Designing a minibinder for odorant binding protein 35 of Cylas formicarius

Target sequence: MKYIIVLAATLAYATGAPVYTQEILDVHFACQNITEYFVPQTVFAQLEFQKVPPSDVDIPDNFDDHMFCMYSGLGFESDSGELDLAVAADKLKTLFVDPNNSAAIVSECAAPTQGLQDPVEVAGIFYFCTLPLYA

Starting binder: SLEDEEAEEYADEAEEYLENYAAKTGDTAVLEHFRKWRANGSKLSSLSEDRSDLTEQEANPLEFFALMVESFQQQQ

Predicted starting complex, target first:
């Protein structure tokens, strides 16, 4: 596990691709198996692998629903839109260029969600805030 | 080259995930298709033709990993 994480992080630097843990992949495919949360994989490839600016991506209307499914499945977003910052930082750190900054990134991206009661809206804001910091 | 070696490492990691999936579920179809796709030169066009016998749930992971590998191959 430790060697895999280090190697994959090095590959992400070389390729600009994030490192996905097995848990993230498991939750992603589980959410994709739920019809209302299905998002074409080309959307994720454009946003996360190819670094296409979000304004240039055809983001489907249910994208934030998918991200809510992800963050709930990873155990850090509640049904009321509350974010567990320590869990979020731990689960997402390998996606970022610098995993050591995950706590700061999560804290900064959770700030604009404070007071919101729609968990889908929280998930979308948080995702797009963190996305520029992905490897 | 260095880019080819790095693309192979991503493909190897994807294959490890699919091996674990096959071991957990008993469903080897996604793994077999991914291996075949790699052996045929990792072309997305061959992916869409070769996966007609997969369920939607099986096709989705295959597509994710193929897009990841292909995106790495296109970077300079």
């Amino acid at each position: 596990m430790k060697y895999i994480i280090v190697l994959a992080a090095t590959l992400a630097y070389a390729t600009g691709a994030p490192v996905y843990t097995q848990e993230i992949l498991d939750v992603h495919f589980a959410c994709q198996n739920i019809t209302e949360y299905f998002v074409p994989q080309t959307v994720f490839a454009q946003l996360e692998f190819q670094k296409v600016p979000p304004s240039d991506v055809d983001i489907p209307d249910n994208f934030d629903d998918h991200m809510f499914c992800m963050y709930s499945g990873l155990g850090f977003e509640s049904d009321s839109g509350e974010l567990d910052l320590a869990v979020a930082a731990d689960k997402l750190k390998t996606l970022f260029v610098d995993p050591n900054n995950s706590a700061a990134i999560v804290s900064e991206c959770a700030a604009p969600t404070q007071g919101l009661q729609d968990p889908v809206e929280v998930a979308g804001i948080f995702y797009f805030c963190t996305l520029p910091l992905y490897a | 080259s260095l880019e080819d070696e790095e693309a192979e490492e991503y493909a190897d990691e994807a294959e490890e995930y699919l091996e674990n999936y096959a071991a957990k579920t008993g469903d080897t179809a996604v793994l077999e298709h991914f291996r075949k796709w790699r052996a045929n030169g990792s072309k997305l066009s061959s992916l869409s033709e070769d996966r007609s016998d997969l369920t939607e749930q099986e096709a989705n992971p295959l597509e994710f990993f193929a897009l990841m590998v292909e995106s790495f191959q296109q970077q300079q």

Every structure and binding outcome here comes from computation, not from experiment.

Round 1. Q: What happens when the starting binder takes p.Tyr17Val and p.Pro61Ile? Tyr17, in helix 1, lies against target Gln22, Leu25, Asp26 and Phe29 and hydrogen-bonds to Asp26, while Pro61, in helix 4, meets Phe29. A: Predicted binding is far weaker, and the start remains the working design. The model cannot place the variant reliably. Valine lacks tyrosine's reach and hydroxyl, a plausible cost, though either mutation could be responsible.

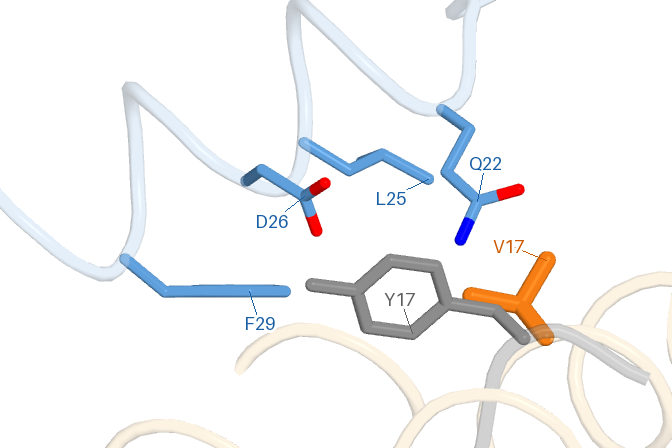
Binder p.Tyr17Val overlaid on the earlier pose near target Gln22, Leu25, Asp26 and Phe29, with the old side chain gray, the new one orange and target residues blue. The close-ups each come from a single predicted structure, whose polar contacts are dashed; only those that persist from model to model count as bonds in the text.

Round 2. Q: How do p.Phe64Met and p.Gln75Ile fare? Phe64, in helix 4, nestles among target Tyr20, Leu25, His28, Phe29, Gln41 and Phe49, and the loop residue Gln75 grazes Phe49. A: The pair scores far below the working design and is dropped. No dependable complex emerges. Flexible methionine may be a poor substitute for a flat ring among aromatic neighbours, but its effect is not isolated.

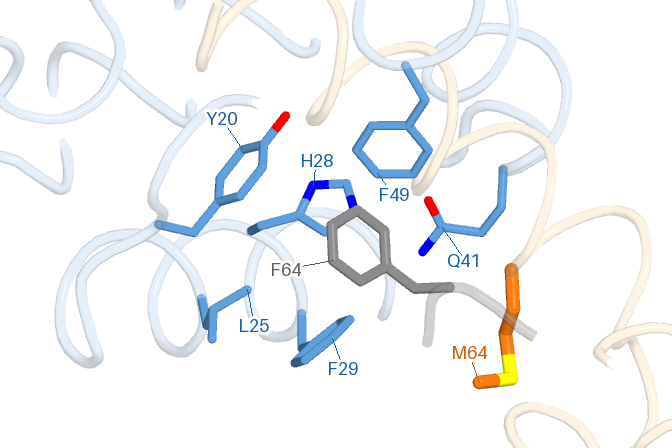
Binder p.Phe64Met overlaid on the earlier pose, with target Tyr20, Leu25, His28, Phe29, Gln41 and Phe49.

Round 3. Q: What follows from p.Asn60Ala with p.Gln75Asn? Asn60, in helix 4, touches target Gln32 and Gln41 and hydrogen-bonds to the latter; Gln75 just reaches target Phe49. A: By the model, this variant is much less likely to bind, so neither mutation stays. Its position on the target is uncertain. Alanine has no amide to pair with Gln41, which may matter, as may the shortening of residue 75.

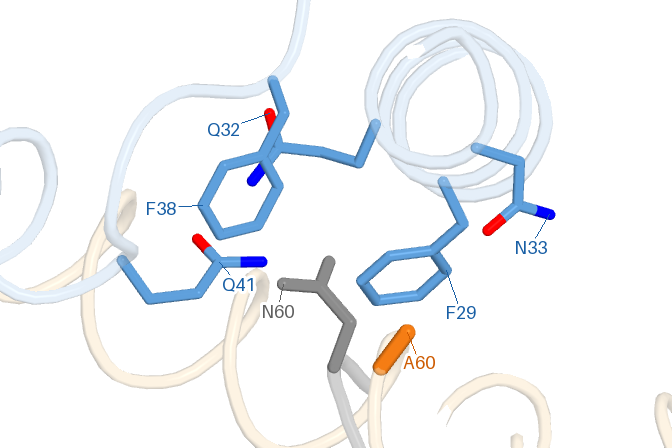
Binder p.Asn60Ala overlaid on the earlier pose, near target Gln32, Asn33 and Gln41.

Round 4. Q: Met68, in helix 4, rests against target Tyr20 and Phe49. What does p.Met68Ile do? A: The binder is predicted to bind far more weakly, and Met68 is retained. The variant has no trustworthy docked structure. Both residues are hydrophobic, so shape is the likely issue: isoleucine branches near the backbone, whereas methionine can extend and bend against aromatic rings.

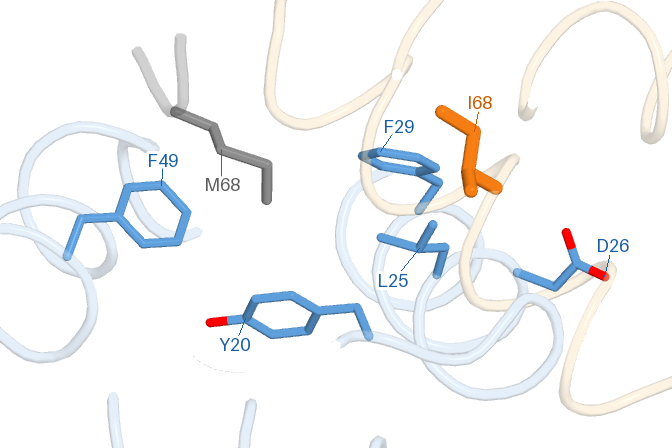
Binder p.Met68Ile overlaid on the earlier pose, near target Tyr20 and Phe49.

Round 5. Q: What about p.Glu9Met plus p.Asn60Val? Glu9, in helix 1, contacts target Leu11, and Asn60 hydrogen-bonds to target Gln41. A: Predicted binding is much weaker, and both are discarded. The model settles on no clear arrangement. As in round 3, the Asn60 amide is gone, which suggests that it matters, although a second mutation clouds each test.

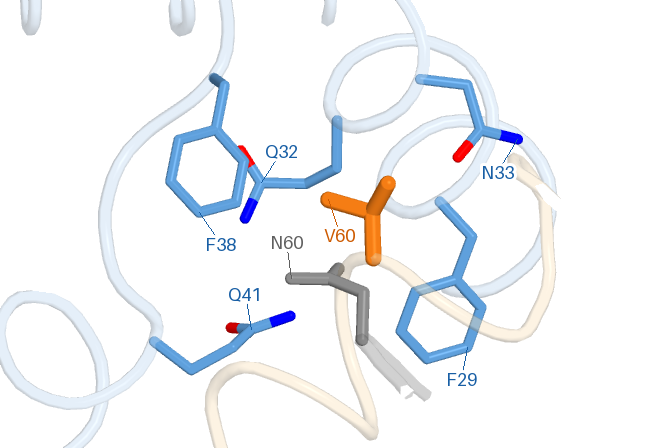
Binder p.Asn60Val overlaid on the earlier pose, near target Gln32, Asn33 and Gln41.

Round 6. Q: Glu6, in helix 1, only brushes target Ala14 and Thr15. What is the effect of p.Glu6Ile? A: It scores far below the working design, which stays as it is. The variant cannot be positioned with confidence, and the faint contacts of Glu6 do not explain so large a drop.

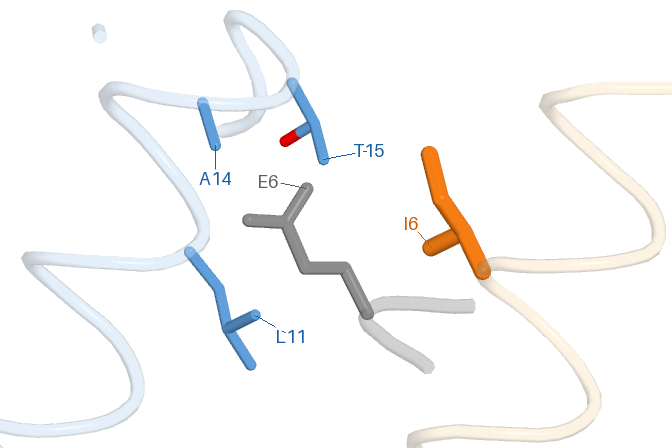
Binder p.Glu6Ile overlaid on the earlier pose, with target Leu11, Ala14 and Thr15.

Round 7. Q: Glu13, in helix 1, lightly touches target Ile4, Ala8 and Leu11. What does p.Glu13Met do? A: Predicted binding is stronger, and this becomes the working design. Met13 holds no lasting contact with the target, but binder Tyr10 gains a hydrogen bond to the backbone of target Pro18. The benefit may be indirect, with the loss of a charge near a hydrophobic stretch letting helix 1 settle differently.

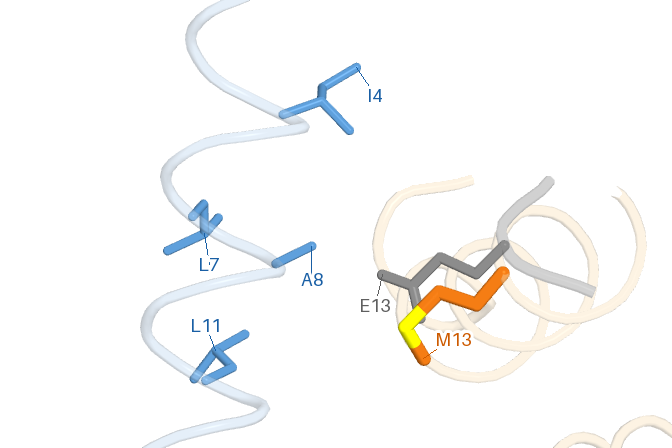
Binder p.Glu13Met with target Ile4, Leu7, Ala8 and Leu11.

Round 8. Q: How does the binder respond to p.Glu9Tyr and p.Phe65Val? Glu9 now has no regular partner on the target, while Phe65, in helix 4, presses against target Leu25 and Phe29. A: The model finds it far less likely to bind, and the pair is set aside. No reliable binding mode appears. Valine may be too small to cover that hydrophobic patch, though Tyr9 could also contribute.

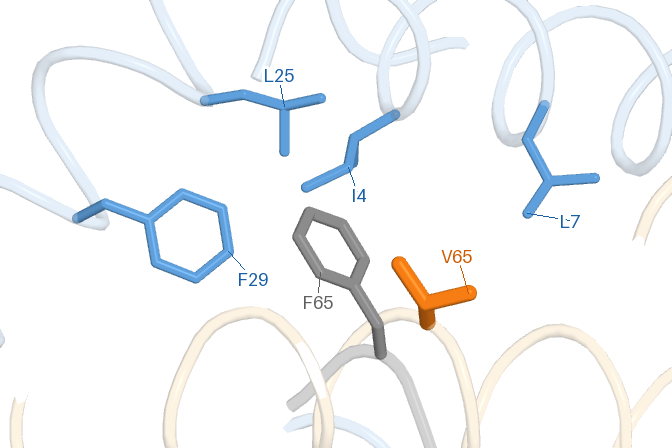
Binder p.Phe65Val with target Ile4, Leu7, Leu25 and Phe29.

Round 9. Q: What comes of p.Phe64Gln and p.Leu67Phe, both in helix 4? Phe64 contacts target Leu25, His28, Phe29, Gln41 and Phe49; Leu67 sits against target Gln41, Thr42 and Ala45. A: The variant is predicted to bind much more weakly and is not kept. Its docking is unresolved. Glutamine puts a polar amide in a largely hydrophobic site, and phenylalanine may crowd the space leucine fills.

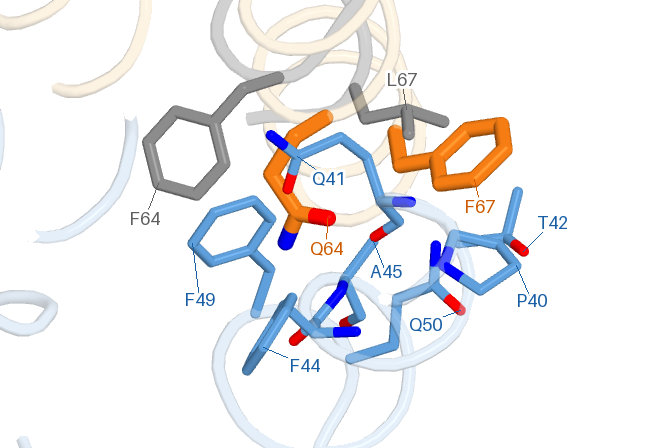
Binder p.Phe64Gln and p.Leu67Phe overlaid on the earlier pose, near target Gln41, Thr42, Ala45 and Phe49.

Round 10. Q: Toward opposite ends of helix 4, Gln57 touches target Asn33 and Phe72 touches target Ala17. What do p.Gln57Leu and p.Phe72Ser do? A: Together they score far below the working design, so both are left out. The model gives no firm placement. One mutation removes a polar partner for Asn33 and the other a large hydrophobic surface, and either loss could account for the result.

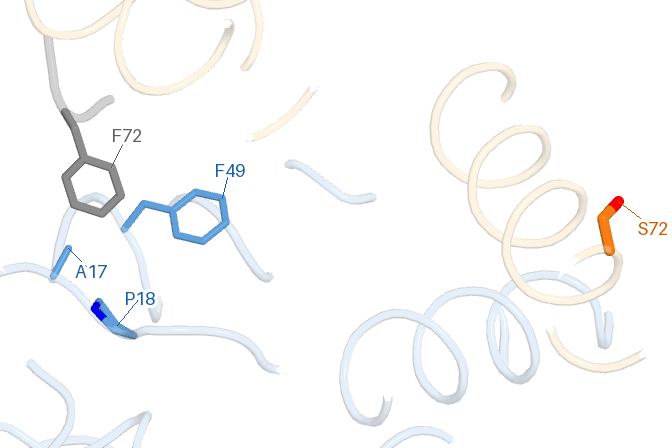
Binder p.Phe72Ser overlaid on the earlier pose, with target Ala17, Pro18 and Phe49.

Round 11. Q: Glu5, in helix 1, has no consistent contact with the target. What does p.Glu5Phe change? A: Predicted binding is about the same, and the working design keeps Glu5. Phe5 finds no stable partner either, so the added ring probably contributes little to the interface.

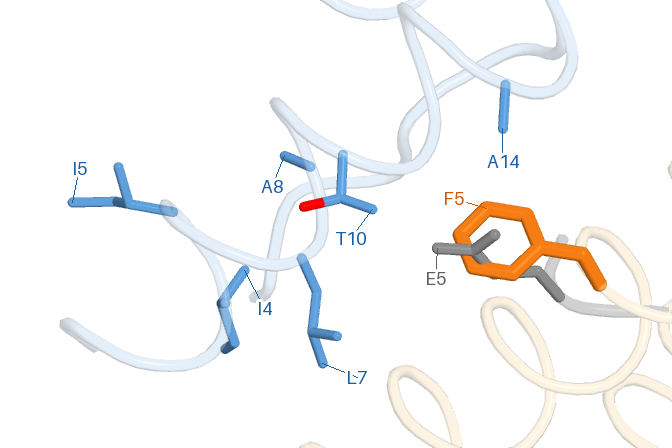
Binder p.Glu5Phe with target Ile4, Ile5, Leu7, Ala8, Thr10 and Ala14.

Round 12. Q: What does p.Phe64Ile do alone, replacing the ring that meets target Leu25, His28, Phe29, Gln41 and Phe49? A: Binding is far less likely, by the model, and Phe64 stays. No convincing complex forms. This round isolates position 64 and suggests that hydrophobicity is not enough: the site seems to need the breadth of an aromatic ring.

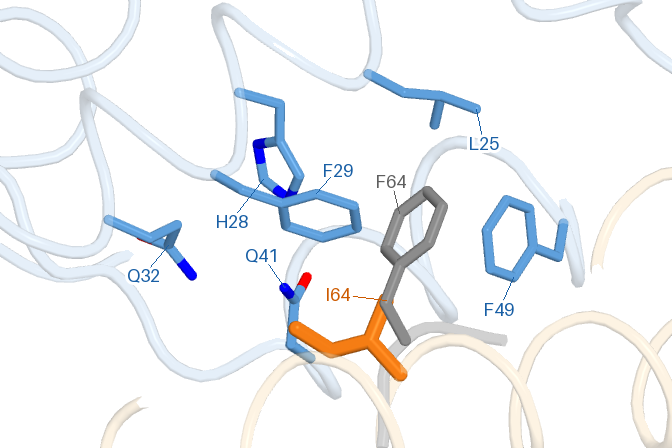
Binder p.Phe64Ile overlaid on the earlier pose, among target Leu25, His28, Phe29, Gln41 and Phe49.

Round 13. Q: How does p.Phe64Gln fare alongside p.Met68Val? Phe64 and Met68 share target Phe49, and Met68 also reaches target Tyr20. A: The pair scores far below the working design and goes no further. Its placement is again doubtful. Losing the ring at 64 and putting a short, branched residue at 68 echo rounds 12 and 4, so both may contribute.

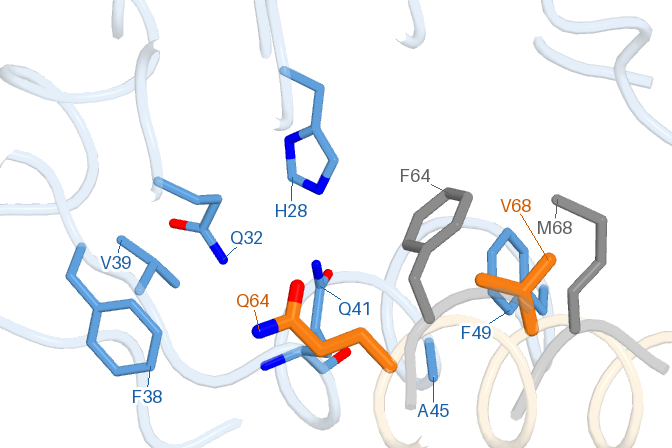
Binder p.Phe64Gln and p.Met68Val overlaid on the earlier pose, near target His28, Gln41, Ala45 and Phe49.

Round 14. Q: Phe65 covers target Leu25 and Phe29, and Leu67 meets target Gln41, Thr42 and Ala45. What results from p.Phe65Ile with p.Leu67Asp? A: Predicted binding is far weaker, and neither is carried forward. The model cannot say where the variant sits. Isoleucine offers less surface than phenylalanine, and aspartate brings a charge to uncharged neighbours; their effects cannot be separated.

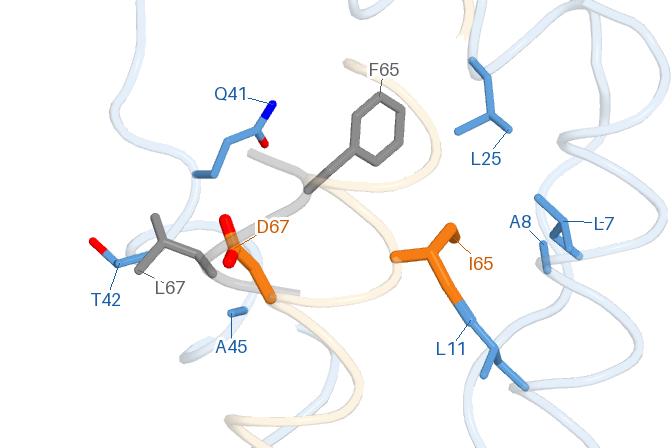
Binder p.Leu67Asp and p.Phe65Ile, with target residues including Leu25, Gln41, Thr42 and Ala45.

Round 15. Q: What happens with p.Glu6Ile and p.Pro61Met? Glu6 currently has no lasting target contact, and Pro61 lies against target Phe29. A: The variant is predicted to bind more tightly and becomes the working design. Ile6 rests on target Thr15, Met61 keeps the Phe29 contact, and the backbone of binder Asn60 gains a hydrogen bond to target Gln41. Methionine may adapt better to Phe29 and relax the local backbone. Since p.Glu6Ile alone scored far lower in round 6, its effect may depend on Met13 or Met61, and neither new mutation can take sole credit.

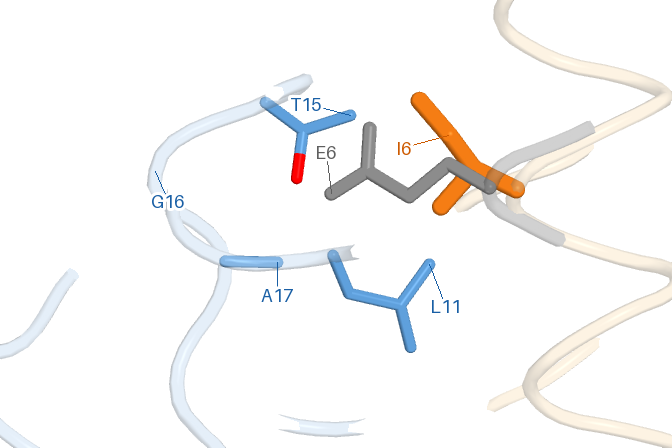
Binder p.Glu6Ile with target Leu11, Thr15, Gly16 and Ala17.

Round 16. Q: What do p.Tyr10Ala and p.Phe64Tyr do? Tyr10, in helix 1, touches target Ala17 and hydrogen-bonds to the backbone of target Pro18; Phe64 sits among target Leu25, His28, Phe29, Gln41 and Phe49. A: The pair scores above the working design and replaces it. Ala10 no longer holds the target, Tyr64 keeps the neighbours Phe64 had, and binder Phe72 gains contact with target Phe49. Unlike the other replacements at 64, tyrosine preserves the ring, which probably explains why it is tolerated. Which mutation brings the gain is unresolved.

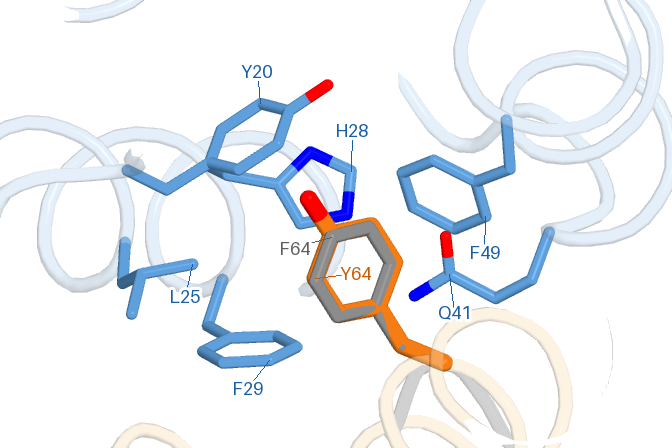
Binder p.Phe64Tyr among target Tyr20, Leu25, His28, Phe29, Gln41 and Phe49.

The round 16 design is the best overall, carrying p.Glu6Ile, p.Tyr10Ala, p.Glu13Met, p.Pro61Met and p.Phe64Tyr. It scores far above the start, and its interface is modelled with confidence.

Final binder: SLEDEIAEEAADMAEEYLENYAAKTGDTAVLEHFRKWRANGSKLSSLSEDRSDLTEQEANMLEYFALMVESFQQQQ

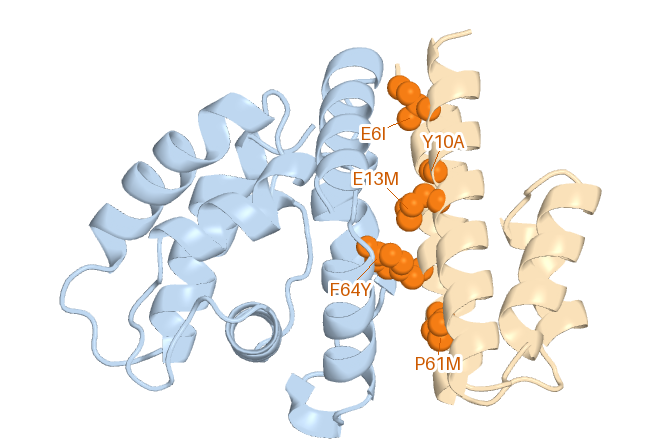
The whole final complex, with the target pale blue, the binder pale orange and side chains that differ from the start as orange spheres.

What does this target want from a binder? The predictions favor a hydrophobic face on helix 4, laid over target Tyr20, Leu25, Phe29 and Phe49. The clearest preferences are an aromatic ring at binder position 64 and a long, flexible methionine at 68. Paired mutations give more tentative support to phenylalanine at 65 and 72, leucine at 67 and methionine at 61.

Around that core, the predictions favor keeping the polar partners: binder Asn60 for target Gln41, Gln57 for target Asn33, and Tyr17 and Lys24 for target Asp26, although none is tested alone. In helix 1, methionine is preferred to glutamate at 13, isoleucine at 6 depends on its context, and Tyr10 is dispensable in the final design. The predictions argue against short, branched or polar replacements in the hydrophobic core, and show no gain from an aromatic ring at position 5, where it finds no partner.